# Nanobody replacements at the surface of an ArsR family regulator

A glutamate on one helix of the target meets side chains from every CDR of the starting nanobody. The target is an ArsR family transcriptional regulator from Chloroflexota, or possibly one domain of it. All structures and binding effects here come from computation, not measurement.

Target sequence: METKPLEIEIGLLHERICSALGDPTRILILYMLSEKGMFVNELSEALNIPQSSVSRHLRILRERNLVATERQGTAVLYTLPDKRIIVALDLMREILSSQLRQEAKITSAIHNQNSSEKKE

Starting nanobody: EVQLVESGGGLVQAGESLRLSCAASGSTSILYYMGWYRQPPGKQREGVAAIFLGIAITYAESVKGRFAISKANAKNTVYLQMNSLRPEDTAVYYCKVSRGLNEYWGQGTQVTVSS

This is the structural model for those sequences.
Amino acid sequence: METKPLEIEIGLLHERICSALGDPTRILILYMLSEKGMFVNELSEALNIPQSSVSRHLRILRERNLVATERQGTAVLYTLPDKRIIVALDLMREILSSQLRQEAKITSAIHNQNSSEKKE
Amino acid sequence: EVQLVESGGGLVQAGESLRLSCAASGSTSILYYMGWYRQPPGKQREGVAAIFLGIAITYAESVKGRFAISKANAKNTVYLQMNSLRPEDTAVYYCKVSRGLNEYWGQGTQVTVSS
Repeated sequence: METKPLEIEIGLLHERICSALGDPTRILILYMLSEKGMFVNELSEALNIPQSSVSRHLRILRERNLVATERQGTAVLYTLPDKRIIVALDLMREILSSQLRQEAKITSAIHNQNSSEKKE
Repeated sequence: EVQLVESGGGLVQAGESLRLSCAASGSTSILYYMGWYRQPPGKQREGVAAIFLGIAITYAESVKGRFAISKANAKNTVYLQMNSLRPEDTAVYYCKVSRGLNEYWGQGTQVTVSS
């Protein structure tokens, strides 16, 4: 059986990384863990969502190796093993920022035109 | 490059309040972390409060309920409102911001709380 290497790579990229980033809460968790390791209760408090919801998101991220765990007594510390995910997210945020700036220019131009038309 | 300007430190009596501010300028459009650390005399620097992406907020246990962090969205300025100050809050307070894998630190501002 022959499977083209690029088809395998793109499938894995989608399943392990891109699909994990399709949720705002998981993006927030990645940024928080890039600063320092955190426990479920710390994430829950900071995000103001139930611990069960945080645990579900952390399980999704851990299954994809985007976060790692360290046992500390009876608690589990979550960490970010590869901070390059933050670099990628920042680039995507710059793309979004550029789009929003362009949309603001267009909206301002329409508003100014509408104001001129109201002057008789 | 990001430049930080801190202000608001000083000498106060126990029980009083101070408000620290930190203005970030330069390449600030994608900052994800803005927060405060402090270094008490003879101790290691410790985290105090932080905001992630303008949404998630963390506090050190020792300051919960007394300190409040906030951000002025339009100006990339973070504030630390410090109420019910205690002598153990005496420290040099540092603003920190993060962009990608880089972190930027302010010069530090002294807060002294006398009993």

Numbering is sequential along each chain, without an antibody scheme. The glutamate is the target's Glu35, in a mostly helical site. The binder's CDR2 covers target Leu28, Tyr31, Met32 and Ala46, while parts of CDR1 and CDR3 lie along the target helix running from Lys83 past Glu94. Each design is compared with the reference, the best design so far, which is initially the starting nanobody.

## Design 1: F52D and G100H

Given F52D and G100H, the model expects greatly diminished binding. In the reference, binder Phe52 packs against target Tyr31, Met32, Glu35 and Met38, and the backbone of binder Gly100 hydrogen-bonds to target Asp90. The variant has no reliable pose. An aspartate among nonpolar groups and beside a glutamate is plausibly costly, but the two replacements cannot be judged separately.

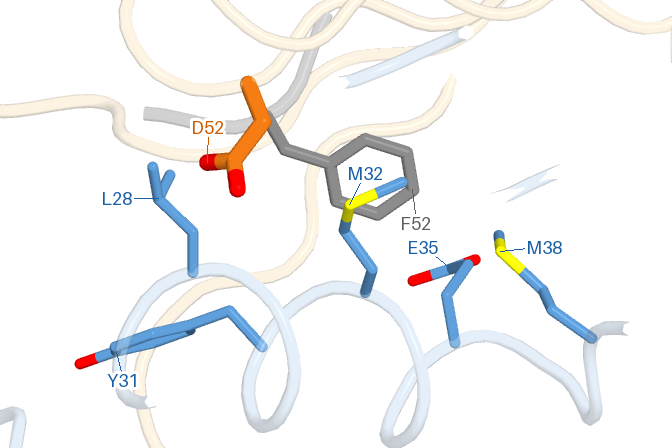
F52D on the earlier pose near target Tyr31, Met32 and Glu35, with the old side chain gray, the new one orange and target residues blue. Dashes in these pictures mark polar contacts in a single prediction; the text follows the consensus of the predictions, so the two can differ.

## Design 2: Y33F

Bearing Y33F, the binder is predicted to bind far less strongly. Its Tyr33, in CDR1, rests against target Glu35, and with phenylalanine the complex cannot be placed with confidence. The lost hydroxyl may suit the charged surroundings, although the modelled contacts show no hydrogen bond that would explain this.

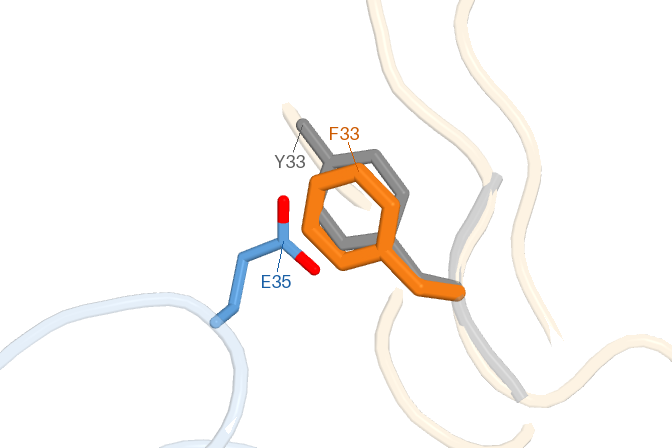
Y33F laid onto the earlier pose, beside target Glu35.

## Design 3: G100R

The G100R variant is computed to engage the target more strongly than the reference does. Arginine keeps this CDR3 position's backbone hydrogen bond to target Asp90, packs against Asp90 and Leu91, and forms a salt bridge with Glu94. A long side chain apparently uses surface that glycine leaves uncovered.

Elsewhere, binder Tyr32 trades its hydrogen bond with target Ser34 for packing on Asp90, binder Leu101 reaches target Ile86, and binder Phe52 leaves target Met38. This design becomes the reference.

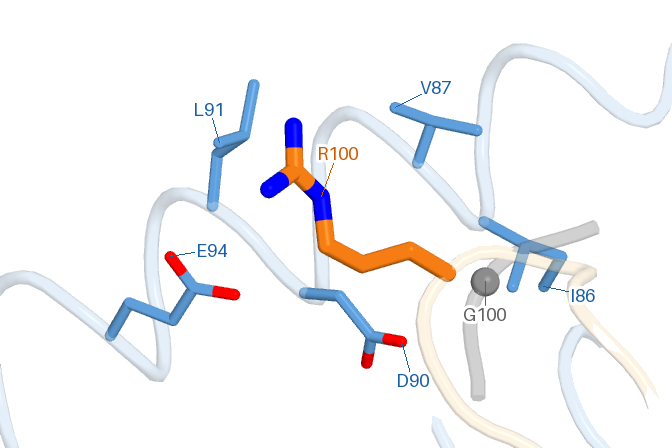
G100R with target Asp90, Leu91 and Glu94.

## Design 4: Y32V

For Y32V, the prediction is strongly unfavorable. Binder Tyr32, in CDR1, spans target Tyr31, Ile86 and Asp90, whereas valine touches only Tyr31. Binder Leu53 also loses target Arg93. Valine seems too short to bridge the two target helices.

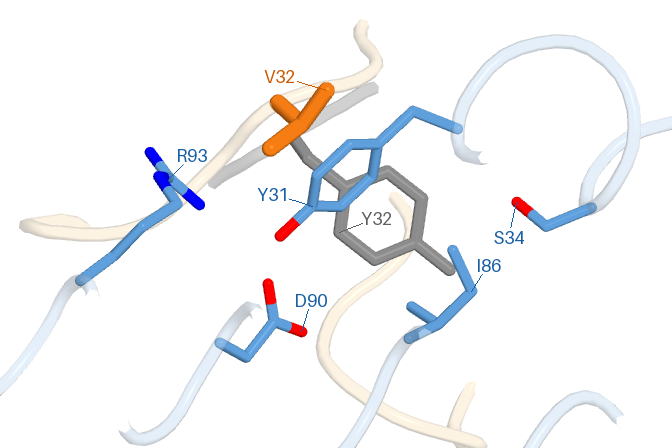
Y32V with target Tyr31, Ile86 and Asp90.

## Design 5: F52L

In the F52L variant, the binder's predicted hold is much weaker. The CDR2 ring of Phe52 lies against target Tyr31, Met32 and Glu35, and leucine yields no dependable pose. Hydrophobicity alone appears insufficient, and the broad, flat ring probably matters.

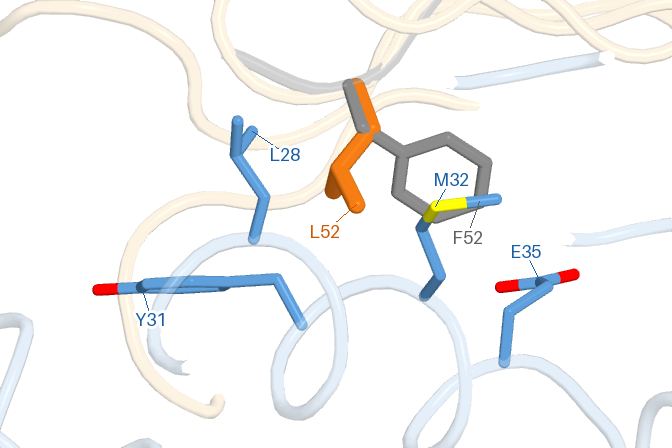
F52L laid onto the earlier pose, near target Tyr31, Met32 and Glu35.

## Design 6: L53P

With L53P, the model expects binding to fall sharply. Binder Leu53, in CDR2, contacts target Leu28, Tyr31 and Arg93, while the proline variant has no well-defined placement. Proline has less reach and restricts the backbone, and either could disturb the loop.

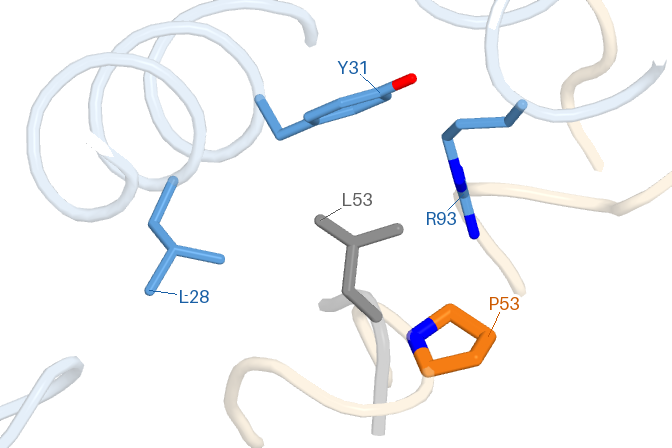
L53P with target Leu28, Tyr31 and Arg93.

## Design 7: L101I

Carrying L101I, the binder is predicted to bind much less tightly. Its Leu101, in CDR3, sits against target Lys83, Ile86 and Val87, and isoleucine leaves the pose uncertain. The two side chains are isomers, so branching nearer the backbone may be what spoils the fit.

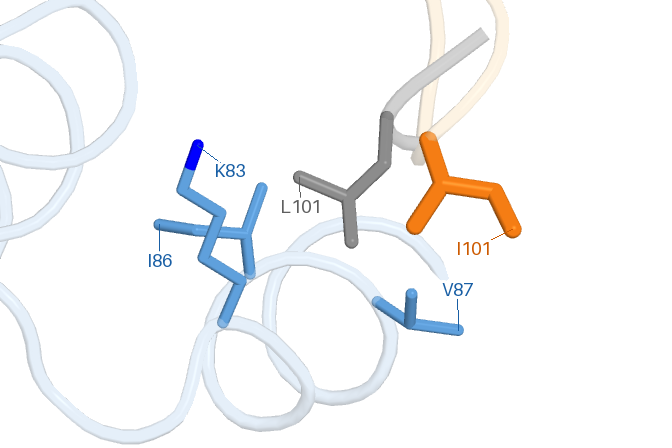
L101I laid onto the earlier pose, near target Lys83, Ile86 and Val87.

## Design 8: R99K

The R99K variant is computed to engage the target about as strongly as the reference does. Binder Arg99, in CDR3, forms a salt bridge with target Glu94, whereas lysine only grazes Asp90. That bridge seems dispensable here, perhaps because binder Arg100 also pairs with Glu94. The reference keeps Arg99.

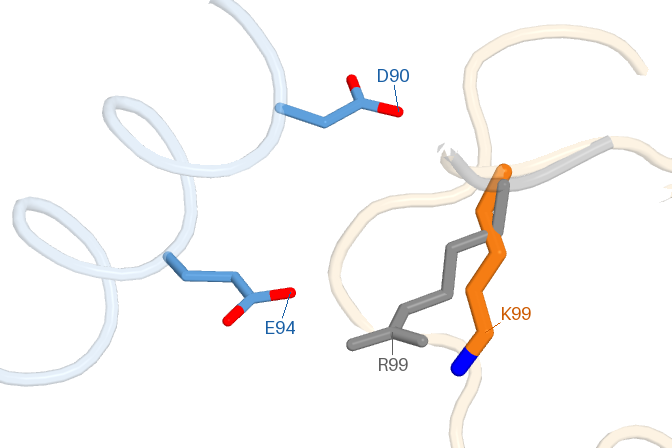
R99K with target Asp90 and Glu94.

## Design 9: Y32W and T58W

For Y32W with T58W, the prediction is favorable. Binder Trp32 still spans target Tyr31 and Ile86, though it no longer packs on Asp90. In CDR2, binder Thr58 only brushes target Met32, Met38 and Ala46, while Trp58 hydrogen-bonds to target Glu42, presumably through its indole NH.

Binder Phe52 regains target Met38, but binder Ala56 loses target Met32 and binder Leu101 loses target Ile86. Neither tryptophan can be credited alone, and both enter the reference.

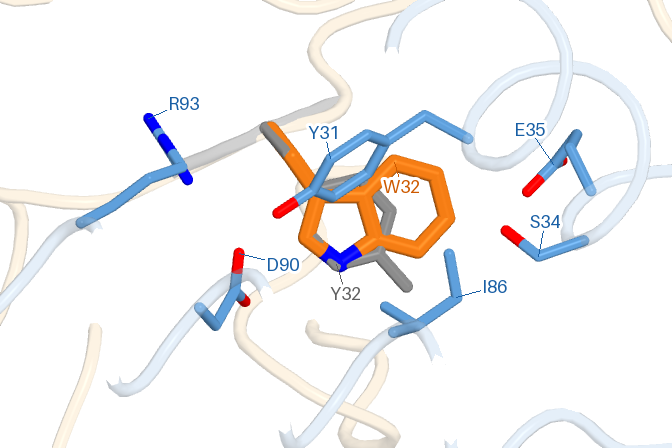
Y32W with target Tyr31, Ile86 and Asp90.

## Design 10: S29R and R100N

With S29R and R100N, the binder's predicted hold is far weaker. Binder Ser29, in CDR1, has no lasting target contact, and arginine there presses against the like-charged target Arg101. Binder Asn100 keeps its contacts with target Asp90 but loses Leu91 and the Glu94 salt bridge.

Binder Trp32 gains target Glu35, yet binder Leu31 and Leu53 lose target Arg93, and binder Ile55 loses target Leu28. Repulsion and shorter reach could both contribute.

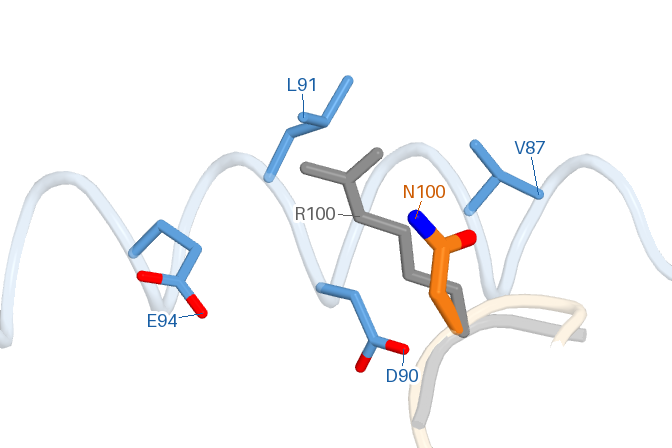
R100N with target Asp90, Leu91 and Glu94.

## Design 11: I30Y

Given I30Y, the model expects essentially unaltered binding. Binder Ile30, in CDR1, packs against target Asp90, Arg93 and Glu94, with a backbone hydrogen bond to Arg93. Tyrosine gives up Asp90, keeps the rest, and adds packing and a hydrogen bond with target Ser97. Binder Leu31 loses its backbone bond to target Arg93. Gains and losses appear to cancel, and Ile30 stays.

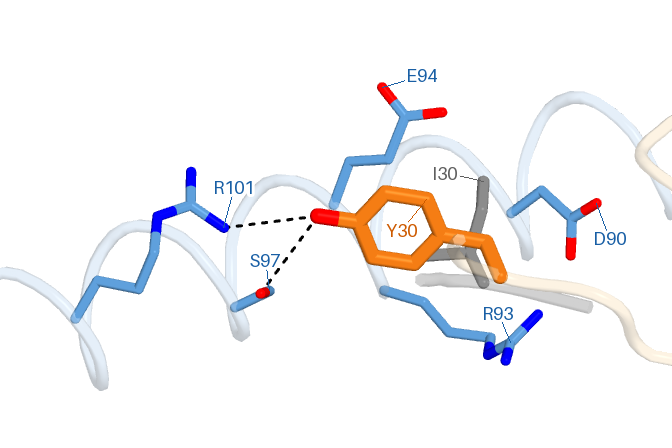
I30Y with target Asp90, Arg93, Glu94 and Ser97.

## Design 12: K96Q

Bearing K96Q, the binder is predicted to bind far more weakly. Its Lys96, at the base of CDR3, forms a salt bridge with target Glu35, and glutamine gives no trustworthy pose. A neutral amide can hydrogen-bond but cannot balance the glutamate's charge, which likely accounts for the loss.

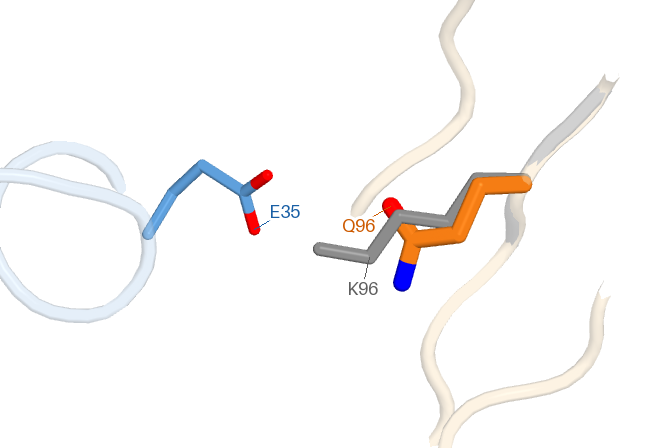
K96Q laid onto the earlier pose, beside target Glu35.

## Design 13: R100Y

The R100Y variant is computed to engage the target more strongly than the reference does. Binder Tyr100 keeps the backbone bond to target Asp90 and exchanges the Glu94 salt bridge for a hydrogen bond. Its packing extends from target Asp90 and Leu91 to Val87 and Glu94. Binder Leu101 recovers target Ile86, while binder Leu31 loses its backbone bond to target Arg93.

Covering this helix face with a polar-tipped side chain seems to matter more than positive charge. Tyr100 is carried forward.

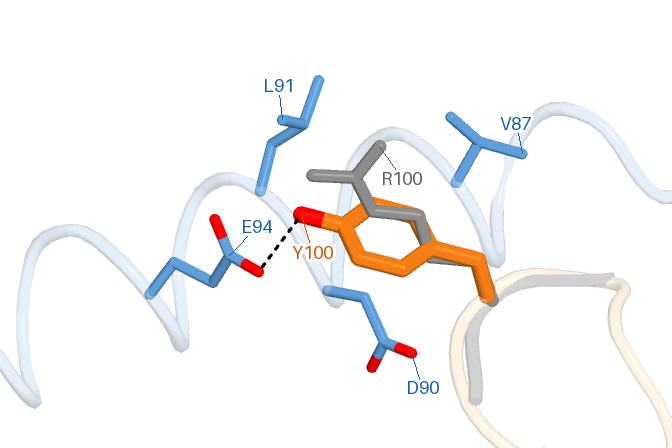
R100Y with target Val87, Asp90, Leu91 and Glu94.

## Design 14: A56L

For A56L, the prediction is markedly unfavorable. Binder Ala56, in CDR2, touches target Ala46, whereas leucine contacts target Leu28, Met32 and Leu47. Binder Trp32 gains target Ser34 and Glu35, but binder Leu53 and Ile55 both lose target Leu28, and binder Ile30 stops packing on target Arg93. The added bulk probably displaces its neighbors, despite the hydrophobic surroundings.

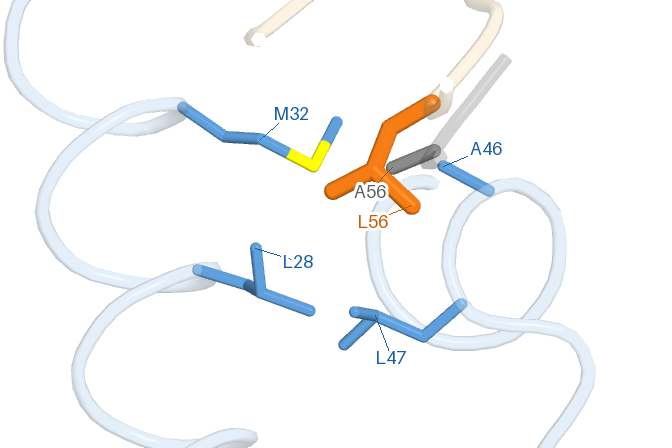
A56L with target Leu28, Met32, Ala46 and Leu47.

## Design 15: W32M and L101I

With W32M and L101I, the binder's predicted hold is much weaker. Binder Trp32 bridges target Tyr31 and Ile86, and binder Leu101 covers target Lys83, Ile86 and Val87. The variant has no settled pose. L101I alone caused a similar drop earlier, so this design says little about methionine.

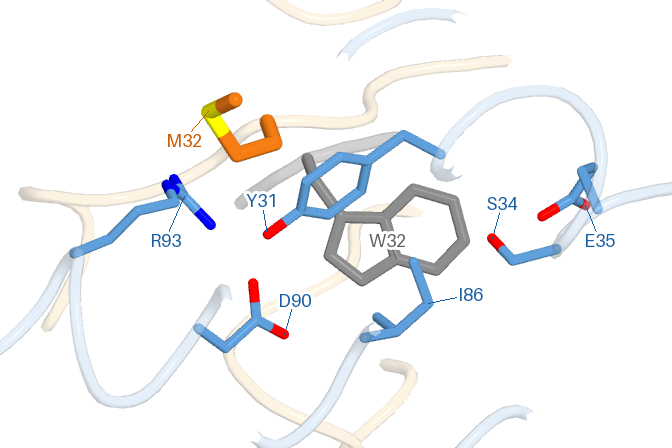
W32M with target Tyr31 and Ile86.

## Design 16: K96N

Given K96N, the model expects severely diminished binding. Asparagine removes the charge with which binder Lys96 pairs with target Glu35, and no credible pose emerges. Together with the glutamine result, this suggests that the position needs a positive group long enough to reach the glutamate.

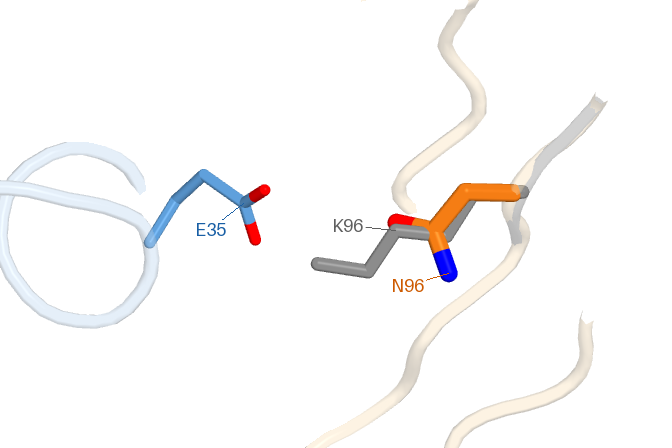
K96N laid onto the earlier pose, beside target Glu35.

## Design 17: F52Q

Bearing F52Q, the binder is predicted to bind far less strongly. Its Phe52 packs against target Tyr31, Met32, Glu35 and Met38, and with glutamine the pose is unresolved. Nonpolar leucine and polar glutamine both fall short, which points to a need for the aromatic ring.

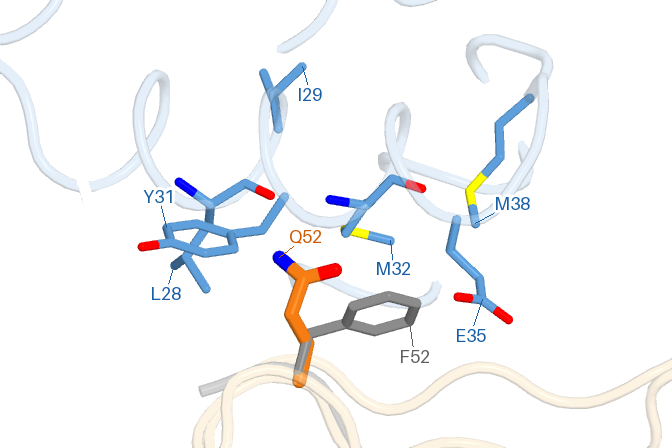
F52Q laid onto the earlier pose, near target Tyr31, Met32, Glu35 and Met38.

## The final reference

Design 13 is the best overall, differing from the start by Y32W, T58W and G100Y. It is predicted to bind far better than the starting nanobody, with a confidently modelled interface.

Final sequence: EVQLVESGGGLVQAGESLRLSCAASGSTSILWYMGWYRQPPGKQREGVAAIFLGIAIWYAESVKGRFAISKANAKNTVYLQMNSLRPEDTAVYYCKVSRYLNEYWGQGTQVTVSS

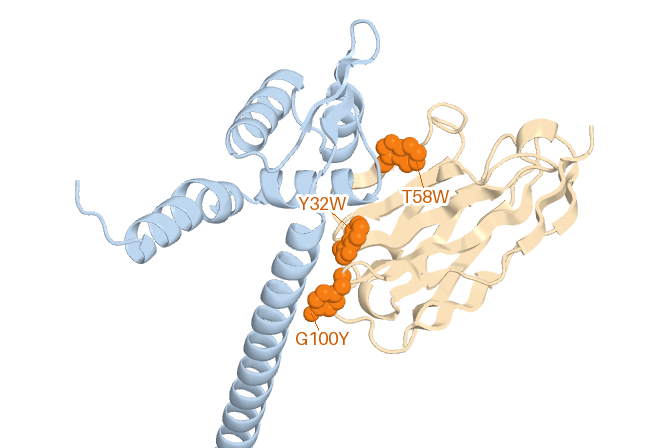
The whole final complex, with the target pale blue, the binder pale orange and side chains that differ from the start as orange spheres.

## What this target wants from a binder

Around target Glu35, the predictions favor a positive lysine at binder position 96 and tyrosine at 33. They also favor phenylalanine at 52 against target Tyr31 and the nearby methionines, leucine at 53, and a small residue at 56 beside target Ala46.

Along the target helix bearing Asp90, they favor leucine at binder position 101 and a large, polar-tipped side chain at 100, with tyrosine ahead of arginine. Binder position 32 appears to need a large aromatic residue spanning target Tyr31 and Ile86. Tryptophan there is favored together with tryptophan at 58, which reaches target Glu42. Binder positions 30 and 99 each tolerate the one alternative tried.

The predictions argue against neutralizing binder position 96, removing the ring at 52, shortening 32, placing proline at 53 or enlarging 56. Arginine at binder position 29, beside target Arg101, is suspect but was never tried alone. Even conservative replacements such as Y33F and L101I carry large predicted costs.